Client: The site I want to bind, on the histone acetyltransferase of Halobacteria archaeon AArc-m2/3/4, mixes greasy helical surface with exposed backbone and charges of both signs. How does a minibinder cover the nonpolar part while satisfying the polar groups around it?

Target sequence: MARRIPIDDCQPSQLLLSAKKLRGVLEWADPDEFAPDPVLVLPAADVPRIDATAVDAPYVVIDGHTRAFVAHCCGVDTLESRIEDASDVERNALEIYAHCVEWCLEESITTPADFAGRVVSHETYLEEWVGRCHDLESVLWSEDEDERGSERGVEVGGDTDDEDGDVT

Starting binder: NELIEFLVKYIEENEKDSEDWKEFAKNLKKKGDSDDAKLQKLLVKVLKNFGNPVARLNFLKALVEFIEEEEKKKKKKKKK

The two are predicted to dock like this:
Amino acid sequence: MARRIPIDDCQPSQLLLSAKKLRGVLEWADPDEFAPDPVLVLPAADVPRIDATAVDAPYVVIDGHTRAFVAHCCGVDTLESRIEDASDVERNALEIYAHCVEWCLEESITTPADFAGRVVSHETYLEEWVGRCHDLESVLWSEDEDERGSERGVEVGGDTDDEDGDVT
Amino acid sequence: NELIEFLVKYIEENEKDSEDWKEFAKNLKKKGDSDDAKLQKLLVKVLKNFGNPVARLNFLKALVEFIEEEEKKKKKKKKK
């Protein structure tokens, strides 16, 4: 379900942006008419264990954080967004988003504008963000899933938004 | 620190006619080694209120180049 959502209504679920991913968006971004592919959001009410009082935004971003940040810098007030149905999201992923939002609140990251000053090298992004998510997944997977060995780098909401531009 | 030096230099070379960017540069020089939270808040203010979209995206492009160059320097020092 797609609609335009005010950027200030979009709570991030990611602590850092990759400089590599940001460069990917900047290569195609037109500041006068920035129209990225839709970002993916969840209704905040559908994220488990989020204290509704702690999160004021009606939506949580689960994919497209880099595009959302660039939209903010372009002065765009609304984002084309797809609202994910929580029933289509695995329970462990919802738990990961809940923890990720809590981490954002602890760092005072409440809108995409708050990624200013949080762009890091891709190497640091992999170590500090992706690694953090992997550690969380290891805790959450221990009872239900990971009998197949370790598959690292599963990142909720982050890795798919850097290369959406047209590369010629 | 090196990020602050980059920011001051960028402003002096690219936004010298903007009073908002000049004020930002003055605050950066005074802070020197300010804590990251204060620098982050200043950057949020800049990227929301100062300049225009073209200037903000040009700044982001320069910032990405700076960050990637700093990473290359770290790899050279690490000698693995």
């Amino acid at each position: 379900m797609a609609r335009r959502i005010p950027i200030d209504d979009c709570q991030p679920s990611q602590l850092l942006l990759s400089a590599k991913k940001l460069r990917g968006v900047l290569e195609w971004a037109d500041p006068d008419e920035f129209a990225p592919d839709p970002v993916l959001v969840l209704p905040a009410a559908d994220v488990p264990r989020i204290d509704a009082t702690a999160v004021d935004a009606p939506y949580v971003v689960i994919d497209g954080h880099t595009r959302a940040f660039v939209a903010h810098c372009c002065g765009v007030d609304t984002l084309e967004s797809r609202i994910e149905d929580a029933s289509d999201v695995e329970r462990n992923a919802l738990e990961i988003y809940a923890h990720c939002v809590e981490w954002c609140l602890e760092e005072s990251i409440t809108t995409p504008a708050d990624f200013a000053g949080r762009v890091v090298s891709h190497e640091t992004y992999l170590e500090e963000w992706v690694g953090r998510c992997h550690d969380l997944e290891s805790v959450l997977w221990s009872e239900d899933e990971d009998e197949r060995g370790s598959e690292r780098g599963v990142e909720v909401g982050g890795d798919t938004d850097d290369e959406d531009g047209d590369v010629t | 620190n090196e990020l602050i030096e980059f920011l001051v230099k960028y402003i002096e070379e690219n936004e010298k006619d903007s009073e908002d960017w000049k004020e930002f540069a003055k605050n950066l020089k005074k802070k020197g080694d300010s804590d990251d939270a204060k620098l982050q808040k200043l950057l949020v203010k800049v990227l929301k209120n100062f300049g225009n979209p073209v200037a903000r995206l040009n700044f982001l492009k320069a910032l990405v180049e700076f960050i990637e160059e700093e990473e290359k320097k770290k790899k050279k020092k690490k000698k693995k």

Consultant: The starting binder uses its third and fourth helices. Its L47, L57, L60 and V64 cover a nonpolar stretch that includes the target's L22, L26, F69 and C73, while its E68 and K75 form salt bridges with the target's R23 and E123. All structures here are models, so every effect on binding is a prediction, not a measurement. Each mutant is compared with the template, meaning the best design so far.

Client: What happens with L57M, L60N and K75A?

Consultant: This mutant is predicted to bind far more weakly, and it has no reliable pose. In the template, L57 touches the target's L26, P31 and C74, and L60 touches its L26, F69 and C73. A polar asparagine probably suits that surface poorly, and alanine cannot keep the salt bridge to the target's E123, but the individual effects cannot be separated.

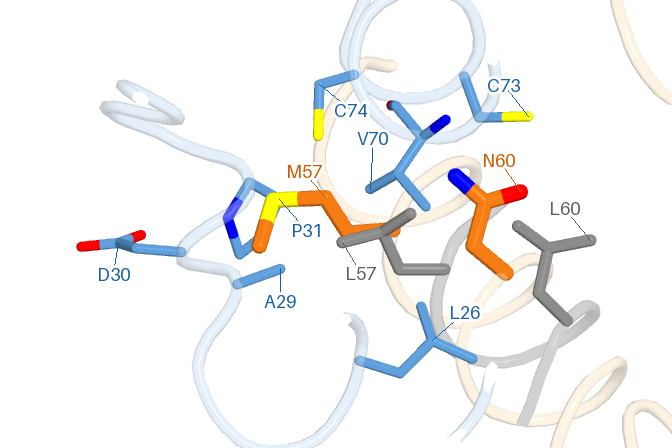
L57M and L60N overlaid on the template's pose near the target's L26, P31, C73 and C74, with old side chains gray, new ones orange and target residues blue. The close-ups each come from a single predicted structure, whose polar contacts are dashed; some don't hold up in repeat predictions, and the text doesn't count them.

Client: And K48H?

Consultant: It scores level with the template. The lysine rests against the target's H72, whereas histidine hardly reaches it. The binder's Q40 also trades its hydrogen bonds to the target's D114 and A116 backbone for one to R118. The contact with H72 from this position looks dispensable.

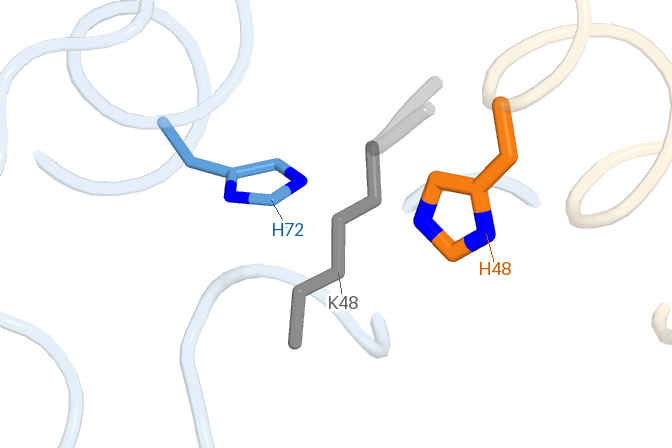
K48H beside the target's H72.

Client: How about V54Q with L60V?

Consultant: The modelled interaction stays about the same, so the template stands. Glutamine largely gives up the valine's contact with the target's P31. V60 keeps the target's L26 and F69 and exchanges C73 for L22, suggesting that a smaller nonpolar side chain can serve here.

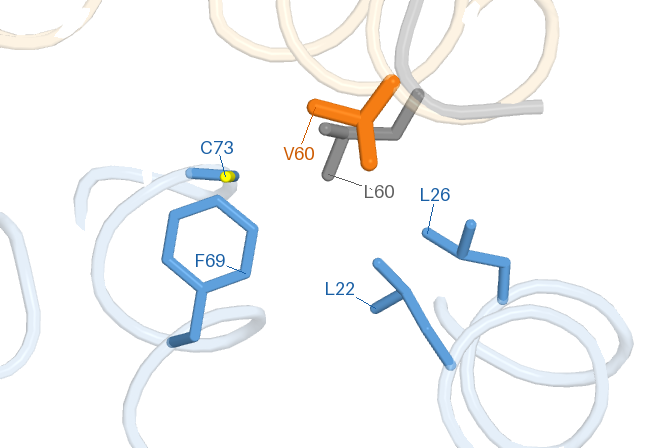
L60V among the target's L22, L26, F69 and C73.

Client: What do L60K and K61P do?

Consultant: They are predicted to weaken binding severely. No dependable pose emerges, so any explanation is inference. Lysine brings a charge to where L60 meets the target's L26, F69 and C73. Proline removes K61's contact with the target's L26 and, lacking a backbone NH, may disrupt the fourth helix. Either could be enough.

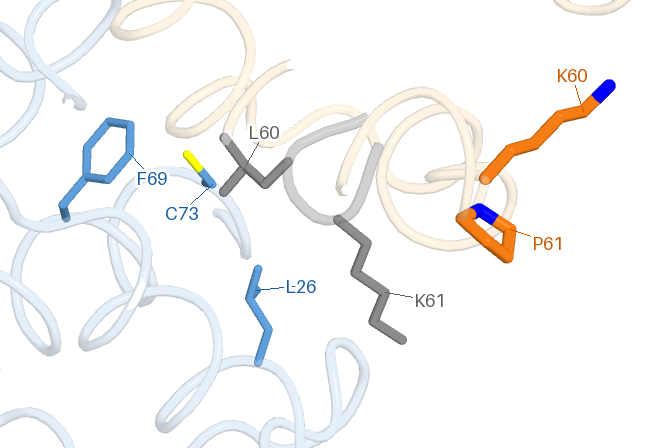
L60K and K61P overlaid on the template's pose by the target's L26, F69 and C73.

Client: What about Q40N?

Consultant: Predicted binding is essentially unchanged. The shorter amide loses glutamine's hydrogen bonds to the backbone of the target's D114 and A116 and lies against G117 instead, while the binder's V44 picks up D114. Those hydrogen bonds appear replaceable.

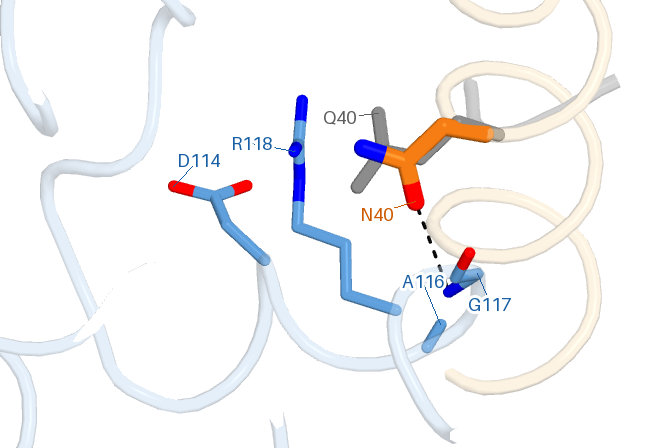
Q40N near the target's D114, A116, G117 and R118.

Client: Suppose I combine P53I, L57F and K75I.

Consultant: That mutant scores plainly below the template. I53 keeps the target's P31 but loses C74, and I75 gives up the salt bridge to its E123. F57 retains the leucine's partners and adds the target's A29, F34 and V70, while the third helix shifts its contacts toward the target's G117. The ring's wider reach does not rescue this combination, though which mutation costs most is unclear.

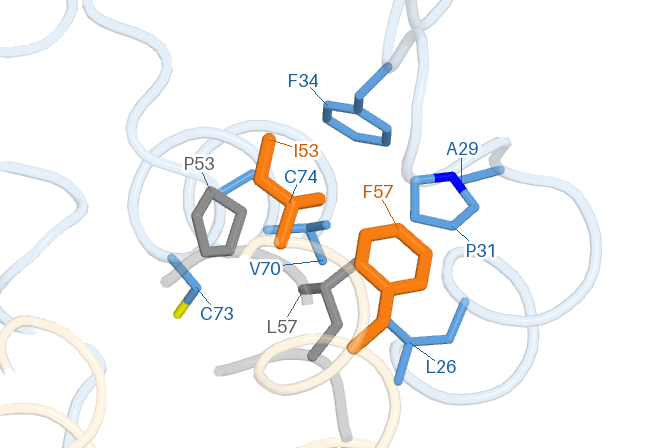
L57F and P53I near the target's L26, A29, P31, F34, V70 and C74.

Client: And Q40W with I67W?

Consultant: The modelled interaction gets much weaker, with no trustworthy placement of the binder. In the template, Q40 hydrogen-bonds to target backbone, and I67 fits against the target's A19, V119, V120 and S121. A bulky indole at either position may hold the helices away from the surface.

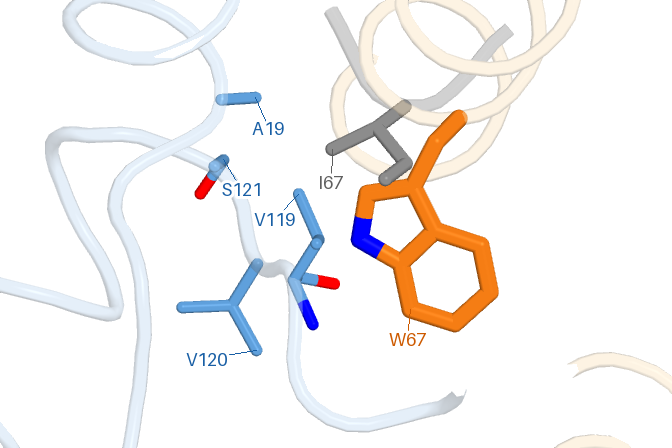
I67W beside the target's A19, V119, V120 and S121.

Client: How do L57E and E68D fare?

Consultant: Together they are predicted to impair binding greatly, and the pose is uncertain. Glutamate puts a carboxylate where leucine covers the target's L26, P31 and C74, probably at a high cost in lost hydration. Aspartate keeps the charge of E68 but may be too short for its salt bridge to the target's R23.

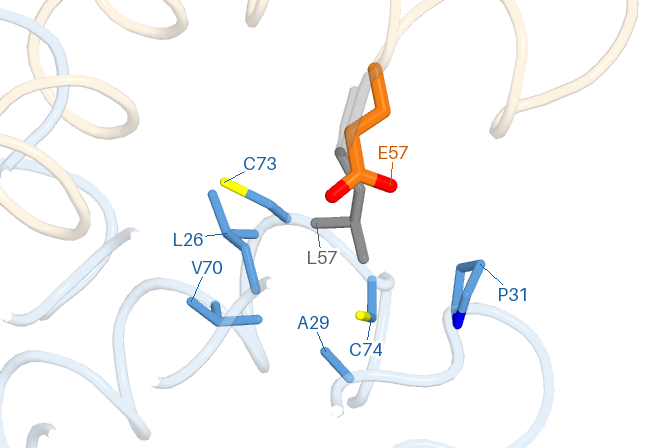
L57E overlaid on the template's pose near the target's L26, P31 and C74.

Client: What about Q40R, P53G and E71H?

Consultant: This mutant is predicted to bind more tightly, and it becomes the template. E71 hydrogen-bonds to the target's S121 but sits close to the like charge of E123. Histidine removes that repulsion and hydrogen-bonds to both, a plausible source of the gain. R40 trades the backbone hydrogen bonds for contact with the target's G117 and R118, despite sharing the latter's charge, and G53 mostly lets go of its P31 and C74. Since the mutations arrive together, none can take the credit alone.

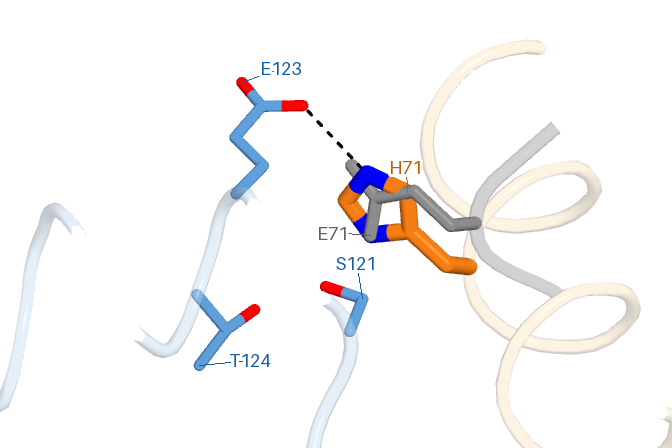
E71H beside the target's S121, E123 and T124.

Client: What does V64I do on that template?

Consultant: It is predicted to strengthen binding, so it is carried forward. Isoleucine touches the same target residues as valine, A19, L22 and R23, and its extra carbon probably fills the space among them better. The binder's K75 also regains close packing against the target's E123. Here the gain belongs to a single mutation.

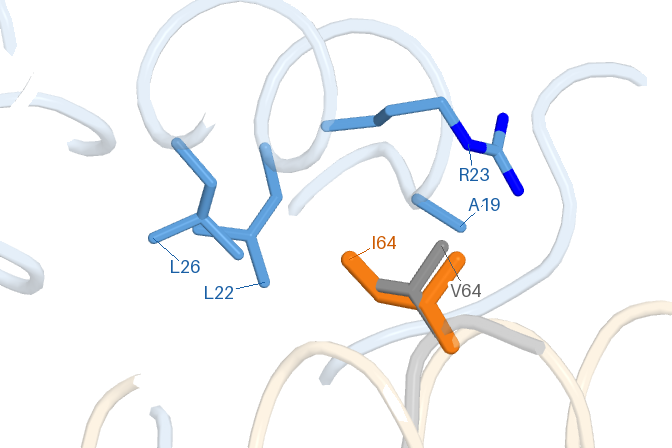
V64I among the target's A19, L22, R23 and L26.

Client: And K22Q with L60V?

Consultant: The pair scores above the template and joins it. The binder's residue 22 has no lasting contact with the target as either lysine or glutamine. V60 again swaps the target's C73 for L22, while the binder's L57 shifts from the target's L26 to C73. Valine may fit better now that I64 is a helical turn away, but L60V gives no gain when paired with V54Q earlier, and an indirect effect of K22Q is possible.

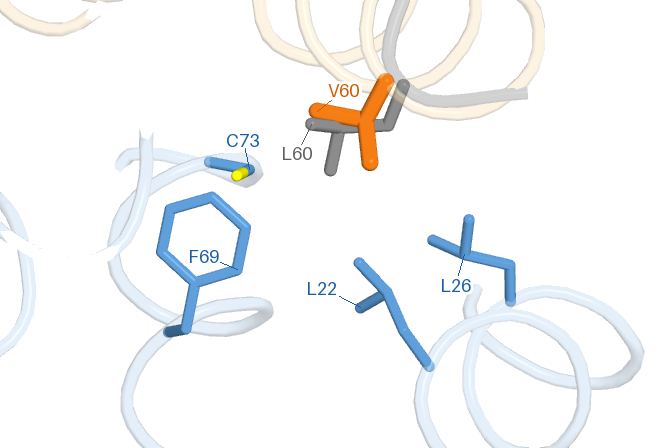
L60V against the target's L22, L26, F69 and C73.

Client: How about N1S and I67V?

Consultant: The modelled interaction is about as strong as before, and the template stays. The binder's first residue is off the interface either way. V67 touches the target's V119 and V120 just as isoleucine does, so that patch seems to accept the smaller branched side chain.

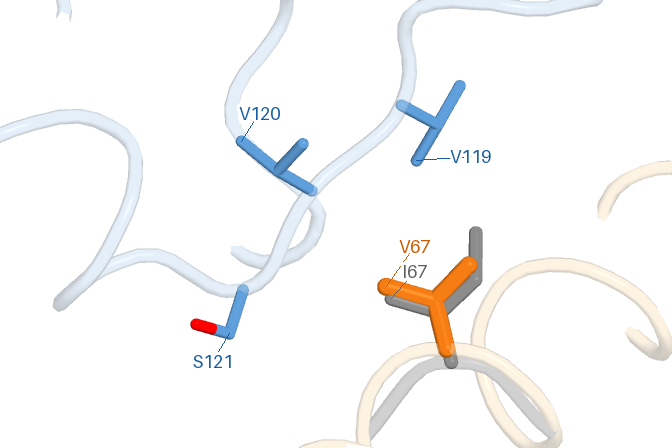
I67V near the target's V119, V120 and S121.

Client: What happens with L39Q, L42F and K61R?

Consultant: The mutant is predicted to bind more weakly. Arginine only grazes the target's L26, which the lysine lies against, although the binder's L57 regains that contact. Positions 39 and 42 have no stable contact with the target before or after, so the interface offers little explanation.

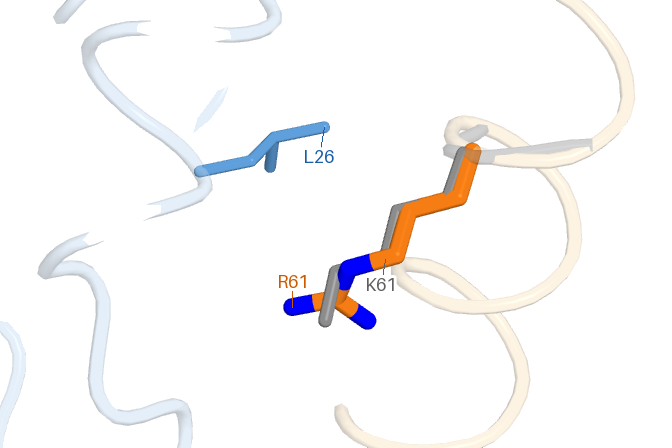
K61R beside the target's L26.

Client: And K61R with K16P?

Consultant: This one scores on a par with the template, which is kept. The binder's residue 16 lies in a loop off the interface, and R61 again makes only glancing contact with the target's L26. Since arginine is tolerated here, the previous loss more likely comes from L39Q or L42F, perhaps through the binder's own packing.

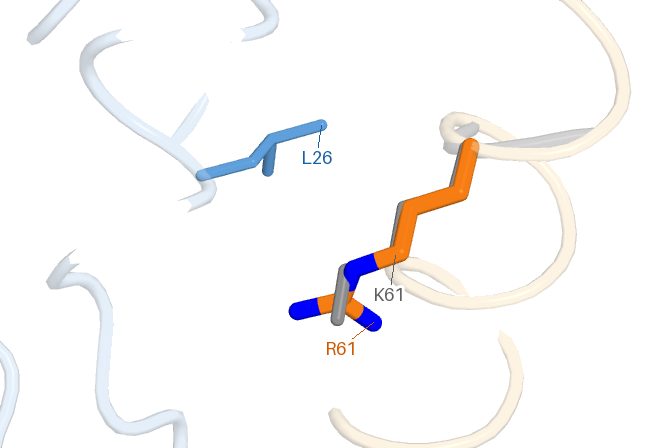
K61R next to the target's L26.

Client: What about L43W and R56L?

Consultant: Binding is predicted to weaken sharply, and no convincing pose remains. L43 lies against the target's A116 and G117, where tryptophan may be too large. R56 hydrogen-bonds to the backbone of the target's C73, which a leucine side chain cannot do. Either loss of fit could be responsible.

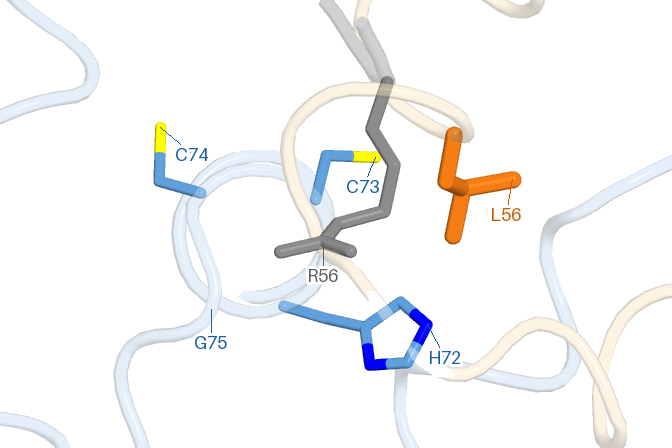
R56L near the target's H72, C73, C74 and G75.

Client: Which design comes out best overall?

Consultant: The one carrying K22Q, Q40R, P53G, L60V, V64I and E71H. It is predicted to bind far more tightly than the starting binder, with a confidently modelled interface.

Final binder: NELIEFLVKYIEENEKDSEDWQEFAKNLKKKGDSDDAKLRKLLVKVLKNFGNGVARLNFVKALIEFIEEEHKKKKKKKKK

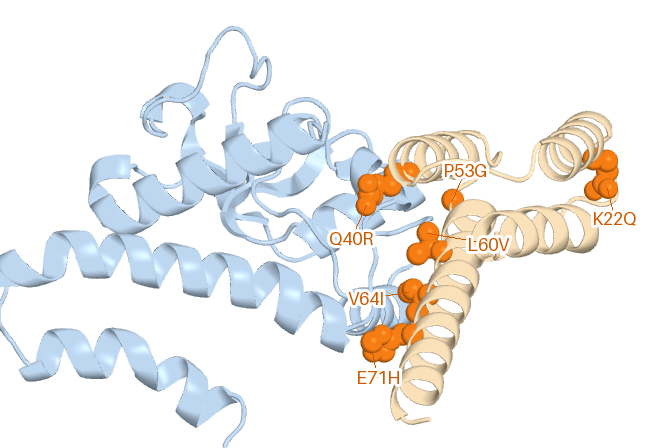
The final complex, with the target pale blue, the binder pale orange and side chains that differ from the start as orange spheres.

Client: So what does this target want from a binder?

Consultant: The predictions favor a stripe of moderately sized aliphatic side chains. On the third helix, L43, V44 and L47 cover the target's A116, with L47 reaching F69 and C73. On the fourth, they favor leucine at 57 against the target's P31 and C74, valine or leucine at 60 against its L26 and F69, isoleucine at 64 against its A19, L22 and R23, and isoleucine or valine at 67 against its V119 and V120.

Around that stripe, the best model has matched polar partners: binder R56 to the target's C73 backbone, E68 to its R23, H71 to its S121 and E123, and K75 to its E123. Binder positions 40, 48, 54 and 61 tolerate some variation.

The predictions argue against polar or charged residues at 57 and 60, tryptophan at 40, 43 or 67, proline at 61, and giving up those polar partners. These warnings all come from combined mutations, so each is less certain than the predicted gain from isoleucine at 64.